Shaping a nanobody for a Helicobacter recombinase surface

This site on the Helicobacter resolvase/invertase-type recombinase catalytic domain-containing protein mixes arginines and lysines with hydrophobic side chains. A binder has to cover the greasy patches while accommodating the long, positively charged groups beside them.

Target sequence: MHYYIYPAGRTGRTLGKMLDYCEMNATYSFIDDSKKGITLKEQASRIKSQLEKNEAEIVIALTQGIAITQSRMAKLIKNLKTLEINRYFGNEFIQKIILRVCQKAQIEVQRLSSRGGGIY

Starting nanobody: EVQLVESGGGLVQPGGSLRLSCAASGRSFSFMMMAWYRQAPGKGRELVAGIDSLDDTDYADSVKGRFTISRDNAKNTLYLQMNSLRPEDTAVYYCVAIYSLGNEGYSTDPSSYLYWGQGTLVTVSS

This is the structural model for those sequences.
Amino acid sequence: MHYYIYPAGRTGRTLGKMLDYCEMNATYSFIDDSKKGITLKEQASRIKSQLEKNEAEIVIALTQGIAITQSRMAKLIKNLKTLEINRYFGNEFIQKIILRVCQKAQIEVQRLSSRGGGIY
Amino acid sequence: EVQLVESGGGLVQPGGSLRLSCAASGRSFSFMMMAWYRQAPGKGRELVAGIDSLDDTDYADSVKGRFTISRDNAKNTLYLQMNSLRPEDTAVYYCVAIYSLGNEGYSTDPSSYLYWGQGTLVTVSS
């Protein structure tokens, strides 16, 4: 299975690192509309073909617990719908991969609190 | 369980430099979000610098341009390079960590970090 991780932000890059750690037969690449060569528009035909053949999935990978996550989610979903792409995974998939990493590494799942300025 | 041991503190003149080290034990060091906190006499703990599991960094405004956080995943070691030191940088410096495997944001709240070192004293005085 190939995973298109959208976008290539902190959460997306962490997901890629986690897939490398625990998903031995998975591959991934990024979709990022801020980066020429890997935008959704540039890859849309290849992605649509691979989705139809069940060779790939899209994962929307956004940082949770920050104020702009809902508006960013809606924008990415709209970008996909504009290109007639209606199949994607979200946070539930990422949580599943986190649990696999925790099980393989024998570590407990931990939560962070975002607060204050300067960092994030 | 993670154990953190700081070193490299000492006495330095204003304008001088020090490099702090933090040796970490534990599994999956590369998945840790780590930071340096400091506590000056009579004051609360404050965030100095942080580094996430992707090696993205951030700094408190008071140290930007003077301090550099980094780490070596092969040596399980976190560093703080402190340049252009000032008397107000005098504090006990703590290495802190937590596993950052999720889609959660970075935290400035010291209670968010599960693992703490014992601290190393930095004194900046003429």
């Amino acid at each position: 299975m190939h995973y298109y991780i959208y976008p290539a932000g902190r959460t997306g890059r962490t997901l890629g690192k986690m897939l490398d750690y625990c998903e031995m037969n998975a591959t991934y690449s990024f979709i990022d509309d801020s980066k020429k060569g890997i935008t959704l528009k540039e890859q849309a035909s290849r992605i649509k073909s691979q989705l139809e053949k069940n060779e790939a999935e899209i994962v929307i990978a956004l940082t949770q617990g920050i104020a702009i996550t809902q508006s960013r989610m809606a924008k990415l979903i709209k970008n996909l719908k504009t290109l007639e792409i209606n199949r994607y995974f979200g946070n539930e998939f990422i949580q599943k991969i986190i649990l696999r990493v925790c099980q393989k590494a024998q570590i407990e799942v931990q939560r962070l609190s975002s607060r204050g300025g300067g960092i994030y | 369980e993670v154990q953190l041991v700081e070193s490299g503190g000492g006495l330095v003149q204003p304008g001088g430099s020090l490099r702090l080290s933090c040796a970490a034990s534990g599994r999956s060091f590369s998945f840790m979000m780590m930071a340096w906190y400091r506590q000056a006499p009579g004051k609360g703990r404050e965030l100095v610098a942080g580094i996430d599991s992707l090696d993205d960094t951030d700094y408190a405004d008071s140290v930007k341009g003077r301090f550099t956080i980094s780490r070596d995943n092969a040596k399980n070691t976190l560093y703080l390079q402190m340049n252009s030191l000032r008397p107000e940088d005098t504090a006990v410096y703590y290495c802190v960590a937590i596993y950052s495997l999720g889609n959660e944001g970075y935290s400035t709240d010291p209670s968010s970090y599960l693992y703490w070192g014992q601290g190393t004293l930095v004194t900046v005085s003429s």

All structures here are computed, so every effect on binding is a prediction rather than a measurement. Numbering is sequential along each chain, with no antibody scheme. Each mutant is made from and compared with the baseline, the best design so far.

1. Q: True or false: I98D, in CDR3, costs the binder some binding. A: False; predicted binding is retained, and the baseline stays. Binder Ile98 rests against target Gln110 and Leu112, whereas aspartate forms salt bridges with target Arg111 and Arg115. The pose shifts and binder Met33 leaves target Leu112, so lost packing may offset the new charge pairs.

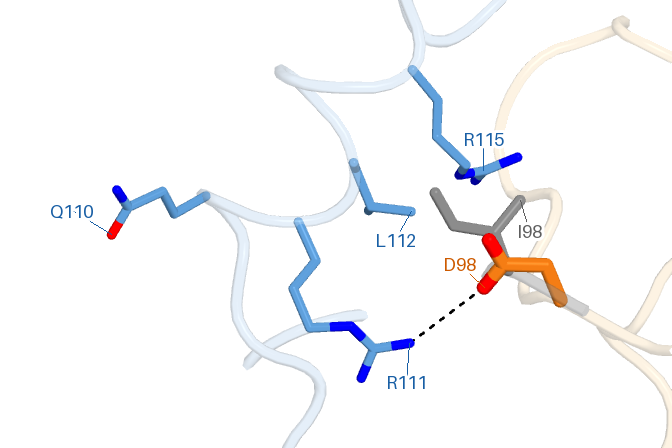
I98D among target Gln110, Arg111, Leu112 and Arg115, with the old side chain gray, the new one orange and target residues blue. Throughout, dashed lines are the polar contacts of just the one model drawn; some don't hold up in repeat predictions, and the text doesn't count them.

2. Q: With G105R in CDR3, would the binder hold on more firmly? A: Yes, more firmly in the model, and this becomes the baseline. Glycine only grazes target Arg10, while arginine lies against it despite their like charges. The pose shifts, adding hydrogen bonds from binder Ser28 to target Tyr21 and between the backbones of binder Tyr99 and target Ser113. These gains may outweigh the repulsion.

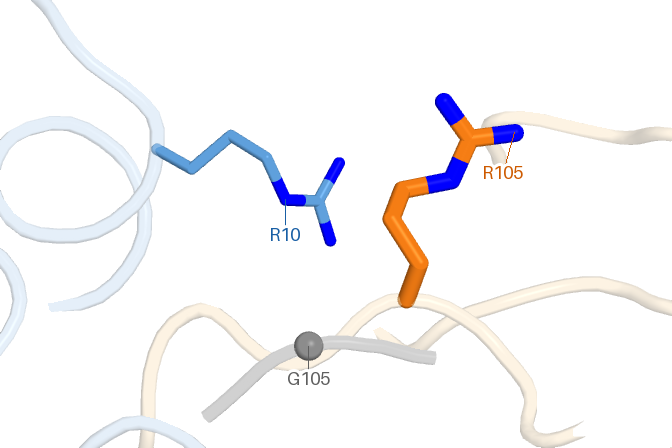
G105R beside target Arg10, with the old binder laid onto the new pose.

3. Q: What would you expect from N103Q, in CDR3? A: Expect roughly unchanged binding; the baseline stays. Both amides fit against target Arg10, Thr11 and Thr63 and hydrogen-bond to Thr63. A backbone bond to target Gly116 disappears, apparently at little cost.

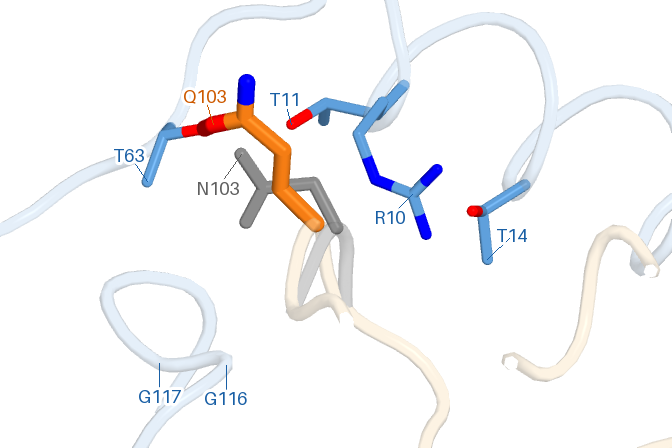
N103Q near target Arg10, Thr11, Thr63 and Gly116.

4. Q: Would you expect N103G to help the binder engage the target? A: Yes, it is predicted to help, and it joins the baseline. Glycine keeps the backbone hydrogen bond to target Arg10 but gives up asparagine's other contacts. Those losses do not explain the gain; perhaps glycine lets the loop bend with less strain.

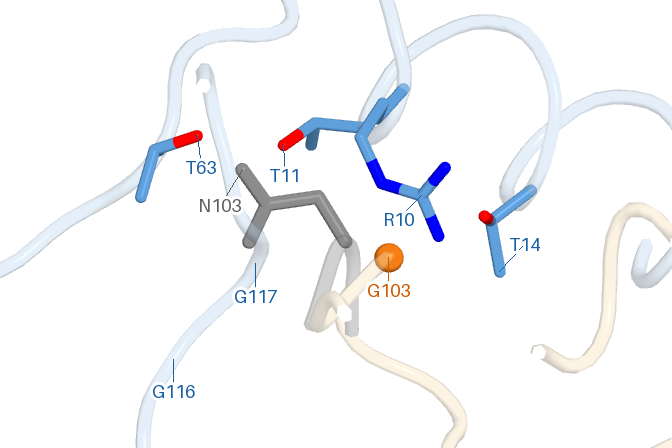
N103G near target Arg10, Thr11, Thr63 and Gly116.

5. Q: Any binding benefit from S100D, in CDR3? A: No predicted benefit and no harm, so the baseline stands. Serine hardly reaches target Ser113, whereas aspartate hydrogen-bonds to it, and binder Gly102 gains a backbone bond to target Gly116. The cost of stripping water from a carboxylate may cancel these gains.

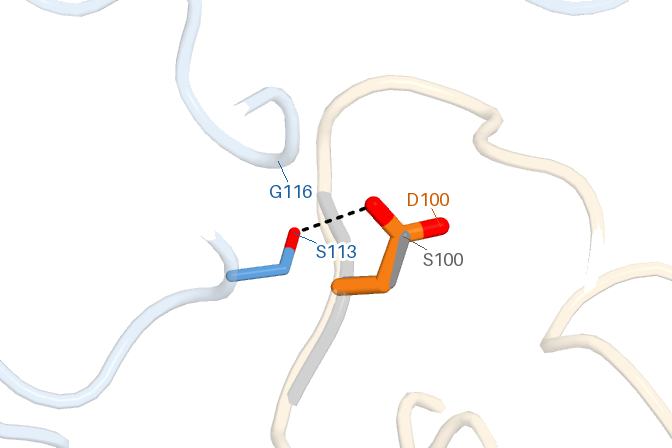
S100D near target Ser113 and Gly116.

6. Q: True or false: R105E costs the binder some binding. A: True, predicted binding drops, and binder Arg105 stays. Glutamate removes the like-charge pairing with target Arg10 and still lies against it, but forms no salt bridge. The contacts leave the drop unexplained, and charge alone would suggest the opposite result.

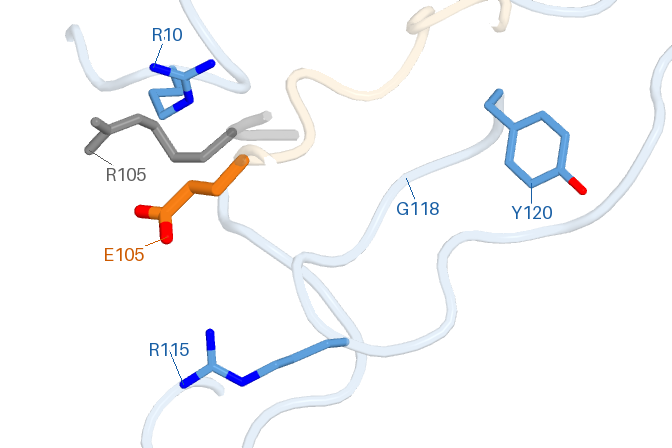
R105E with target Arg10, Arg115, Gly118 and Tyr120.

7. Q: With S28R/D52N/Y99D, one change in each CDR, would the binder hold on more firmly? A: No, far less firmly by prediction, and the baseline stays. In the baseline, binder Ser28 hydrogen-bonds to target Tyr21, binder Asp52 forms a salt bridge with target Arg10, and binder Tyr99 covers target Ile107. The mutant cannot be placed reliably, so its contacts are unknown. Losing the charge pair or the ring could matter, but no change is isolated.

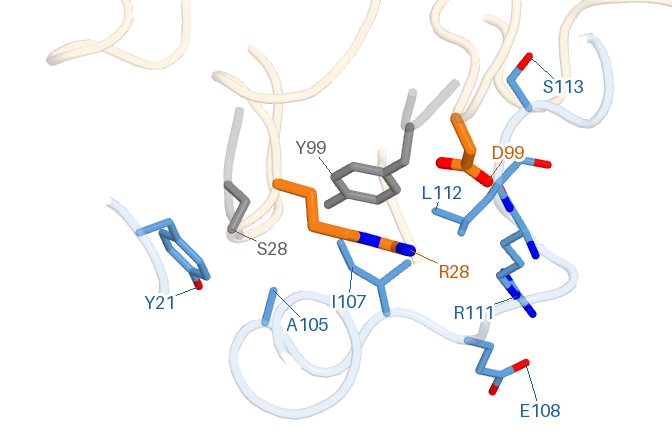
Y99D and S28R laid onto the earlier design's pose, near target Tyr21, Ile107 and Ser113.

8. Q: What would you expect from G103A? A: Expect weaker binding; binder Gly103 stays. Alanine keeps the backbone bond to target Arg10 and adds packing against target Arg10 and Thr11. Extra contact again fails to help here, which fits a loop shape that prefers glycine.

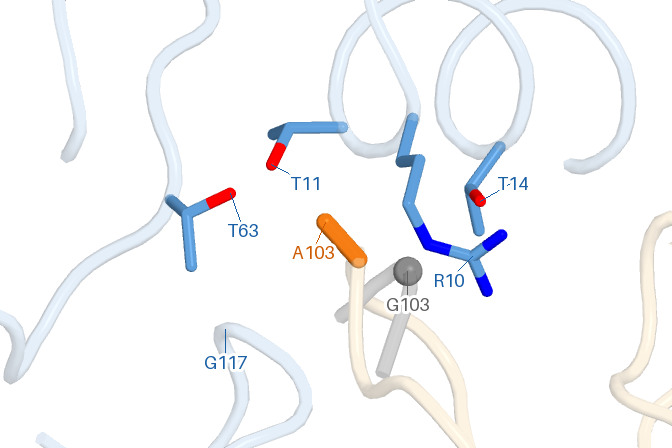
G103A near target Arg10, Thr11, Thr14 and Thr63.

9. Q: Would you expect F31L/L114V/Y115R, in CDR1 and CDR3, to help engagement? A: No, it is predicted to hinder it severely, and the baseline stands. Before the changes, binder Phe31 nestles among target Lys17, Met18 and Tyr21, while binder Leu114 meets target Arg111, which binder Tyr115 only brushes. No dependable pose emerges afterward. Smaller hydrophobic groups and an added positive charge could each contribute.

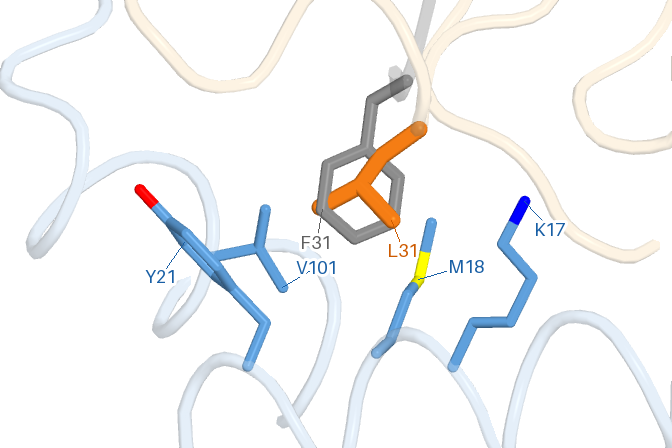
F31L with target Lys17, Met18, Tyr21 and Val101.

10. Q: Any binding benefit from S53D/L54W/R105N, in CDR2 and CDR3? A: None; it is a large predicted liability and is not kept. Binder Asp53 adds a salt bridge to serine's backbone bond with target Lys17. Tryptophan trades leucine's contact with target Arg10 for target Thr14 and Lys17, and binder Asn105 hydrogen-bonds to target Arg10. However, binder Asp56 loses its salt bridge with target Arg13. The contacts do not account for so large a drop, and no single change can be blamed.

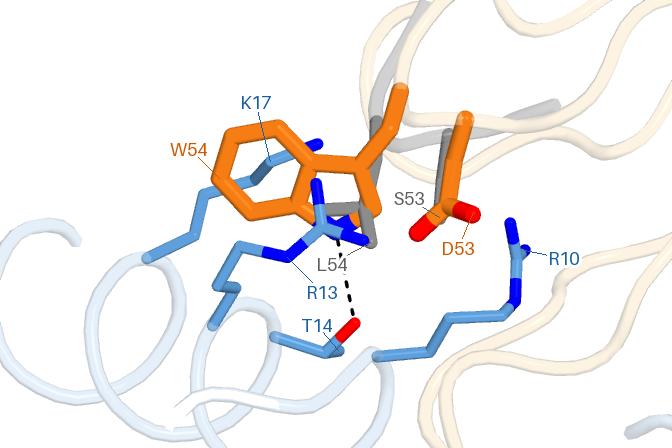
L54W and S53D with target Arg10, Arg13, Thr14 and Lys17.

11. Q: True or false: Y99G/S112L/Y115L, all in CDR3, costs the binder some binding. A: True, the computed loss is large, and the baseline stays. The mutant's placement is too uncertain to read contacts from. In the baseline, binder Ser112 and Tyr115 only skim target Arg115 and Arg111, respectively, while binder Tyr99 lies on target Ile107. Removing that ring is a plausible but unproven cause.

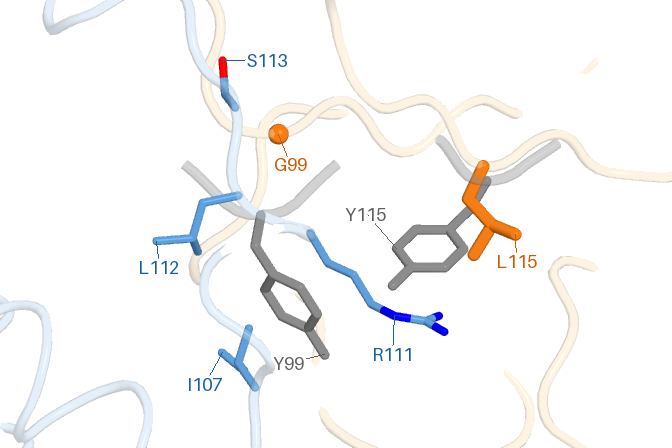
Y99G and Y115L laid onto the earlier design's pose, near target Ile107, Arg111, Leu112 and Ser113.

12. Q: With F31L alone, would the binder hold on more firmly? A: No, less firmly in the model, so binder Phe31 stays. Leucine still touches target Tyr21 but loses target Lys17 and Met18, suggesting that the broad ring is needed to span this helix face. The drop is smaller than in mutant 9, so the other changes there probably add to the damage.

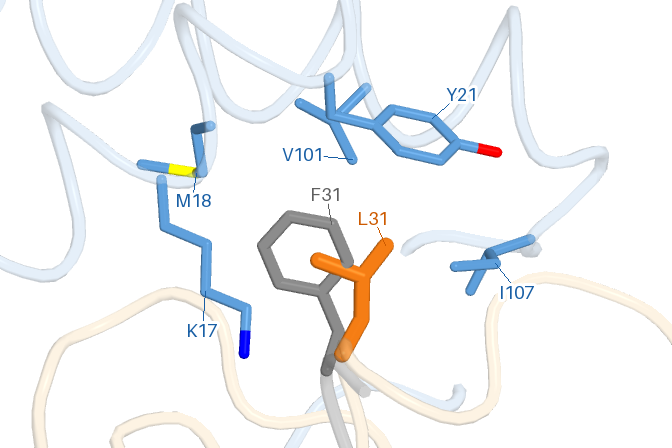
F31L with target Lys17, Met18, Tyr21, Val101 and Ile107.

13. Q: What would you expect from L101P/E104F/R105G, in CDR3? A: Expect much weaker binding; the baseline stands. Binder Leu101 fits among target Met18, Ile98, Val101 and Leu112, while proline, in a shifted pose, reaches only target Val101 and Ile107. Binder Phe104 meets target Tyr120 in place of Arg115 and Gly116, and binder Gly105 scarcely touches target Arg10. Poorer hydrophobic cover and the reversal of mutant 2 may both count.

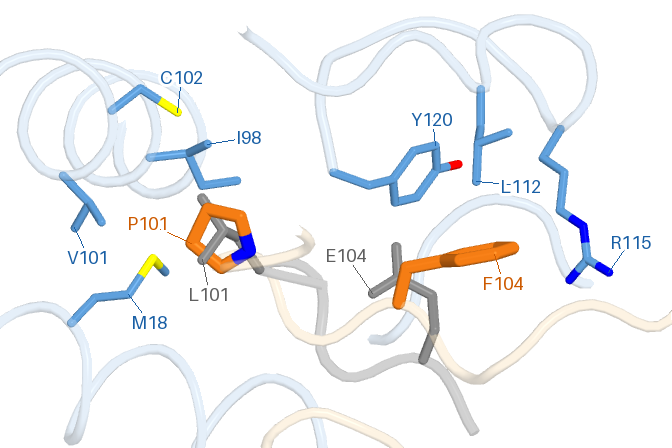
L101P and E104F with target Met18, Ile98, Val101, Leu112, Arg115 and Tyr120.

14. Q: Would you expect G103S to help engagement? A: No, it is predicted to hinder it, and glycine stays. Serine keeps the backbone bond and restores asparagine's packing against target Arg10, Thr11 and Thr63, along with the hydrogen bond to Thr63. As with alanine, backbone freedom seems worth more than added contacts.

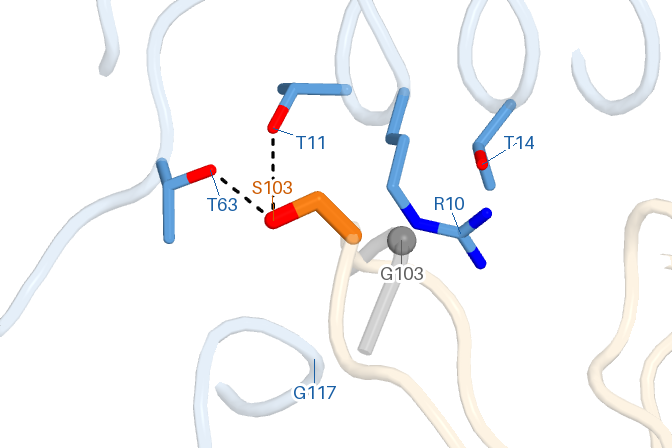
G103S near target Arg10, Thr11, Thr14 and Thr63.

15. Q: Any binding benefit from S28G/S53V/Y99F, one change in each CDR? A: Yes, a predicted benefit, and this becomes the baseline. Binder Gly28 gives up the hydrogen bond to target Tyr21. Binder Val53 keeps the backbone bond to target Lys17 and adds packing, which may suit lysine's hydrocarbon stem. Binder Phe99 preserves tyrosine's contacts with target Ile107 and Ser113. Elsewhere, binder Arg27 bonds to the backbone of target Lys104 and binder Phe31 reaches target Val101, though binder Asp56 loses target Arg13. The credit cannot be divided among the changes.

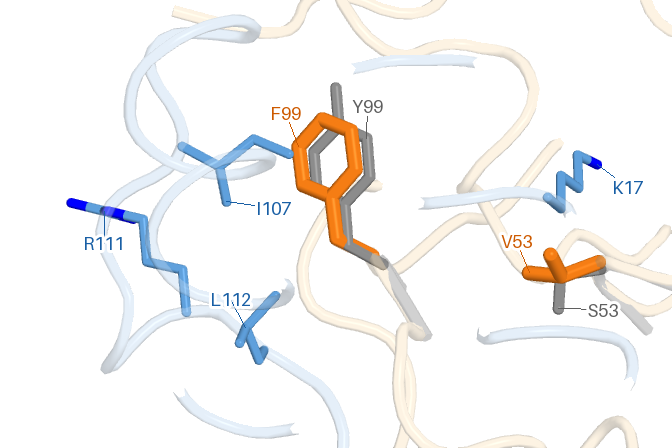
Y99F and S53V with target Lys17, Ile107, Arg111 and Leu112.

The best design overall is mutant 15, which carries S28G/S53V/Y99F/N103G/G105R. Its interface is modelled with confidence, and its predicted binding is far better than that of the start.

Final sequence: EVQLVESGGGLVQPGGSLRLSCAASGRGFSFMMMAWYRQAPGKGRELVAGIDVLDDTDYADSVKGRFTISRDNAKNTLYLQMNSLRPEDTAVYYCVAIFSLGGERYSTDPSSYLYWGQGTLVTVSS

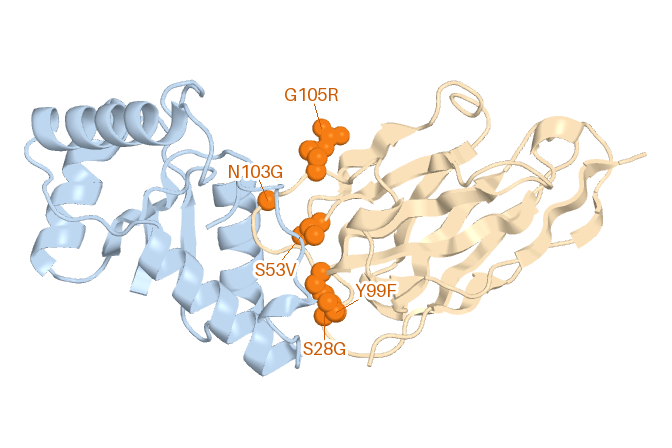
The whole final complex, with the target pale blue, the binder pale orange and side chains that differ from the start as orange spheres.

For this target, the predictions favor a hydrophobic center on the binder: Phe31 across target Lys17, Met18, Tyr21 and Val101, Leu101 in the neighboring greasy patch, and an aromatic ring at position 99 against target Ile107. Around target Arg10, the favored design places binder Asp52 and Asp56 in salt bridges and binder Leu54 and Arg105 in packing contact. It also has binder Val53 against target Lys17, and glycine at binder positions 28 and 103.

Single changes support binder Phe31, Gly103 and Arg105; the other preferences rest on combined changes or modelled contacts. The predictions disfavor leucine at binder position 31, every side chain tried at 103, and glutamate at 105. They also caution against adding acids merely because the site is basic, since no added acid improves predicted binding here.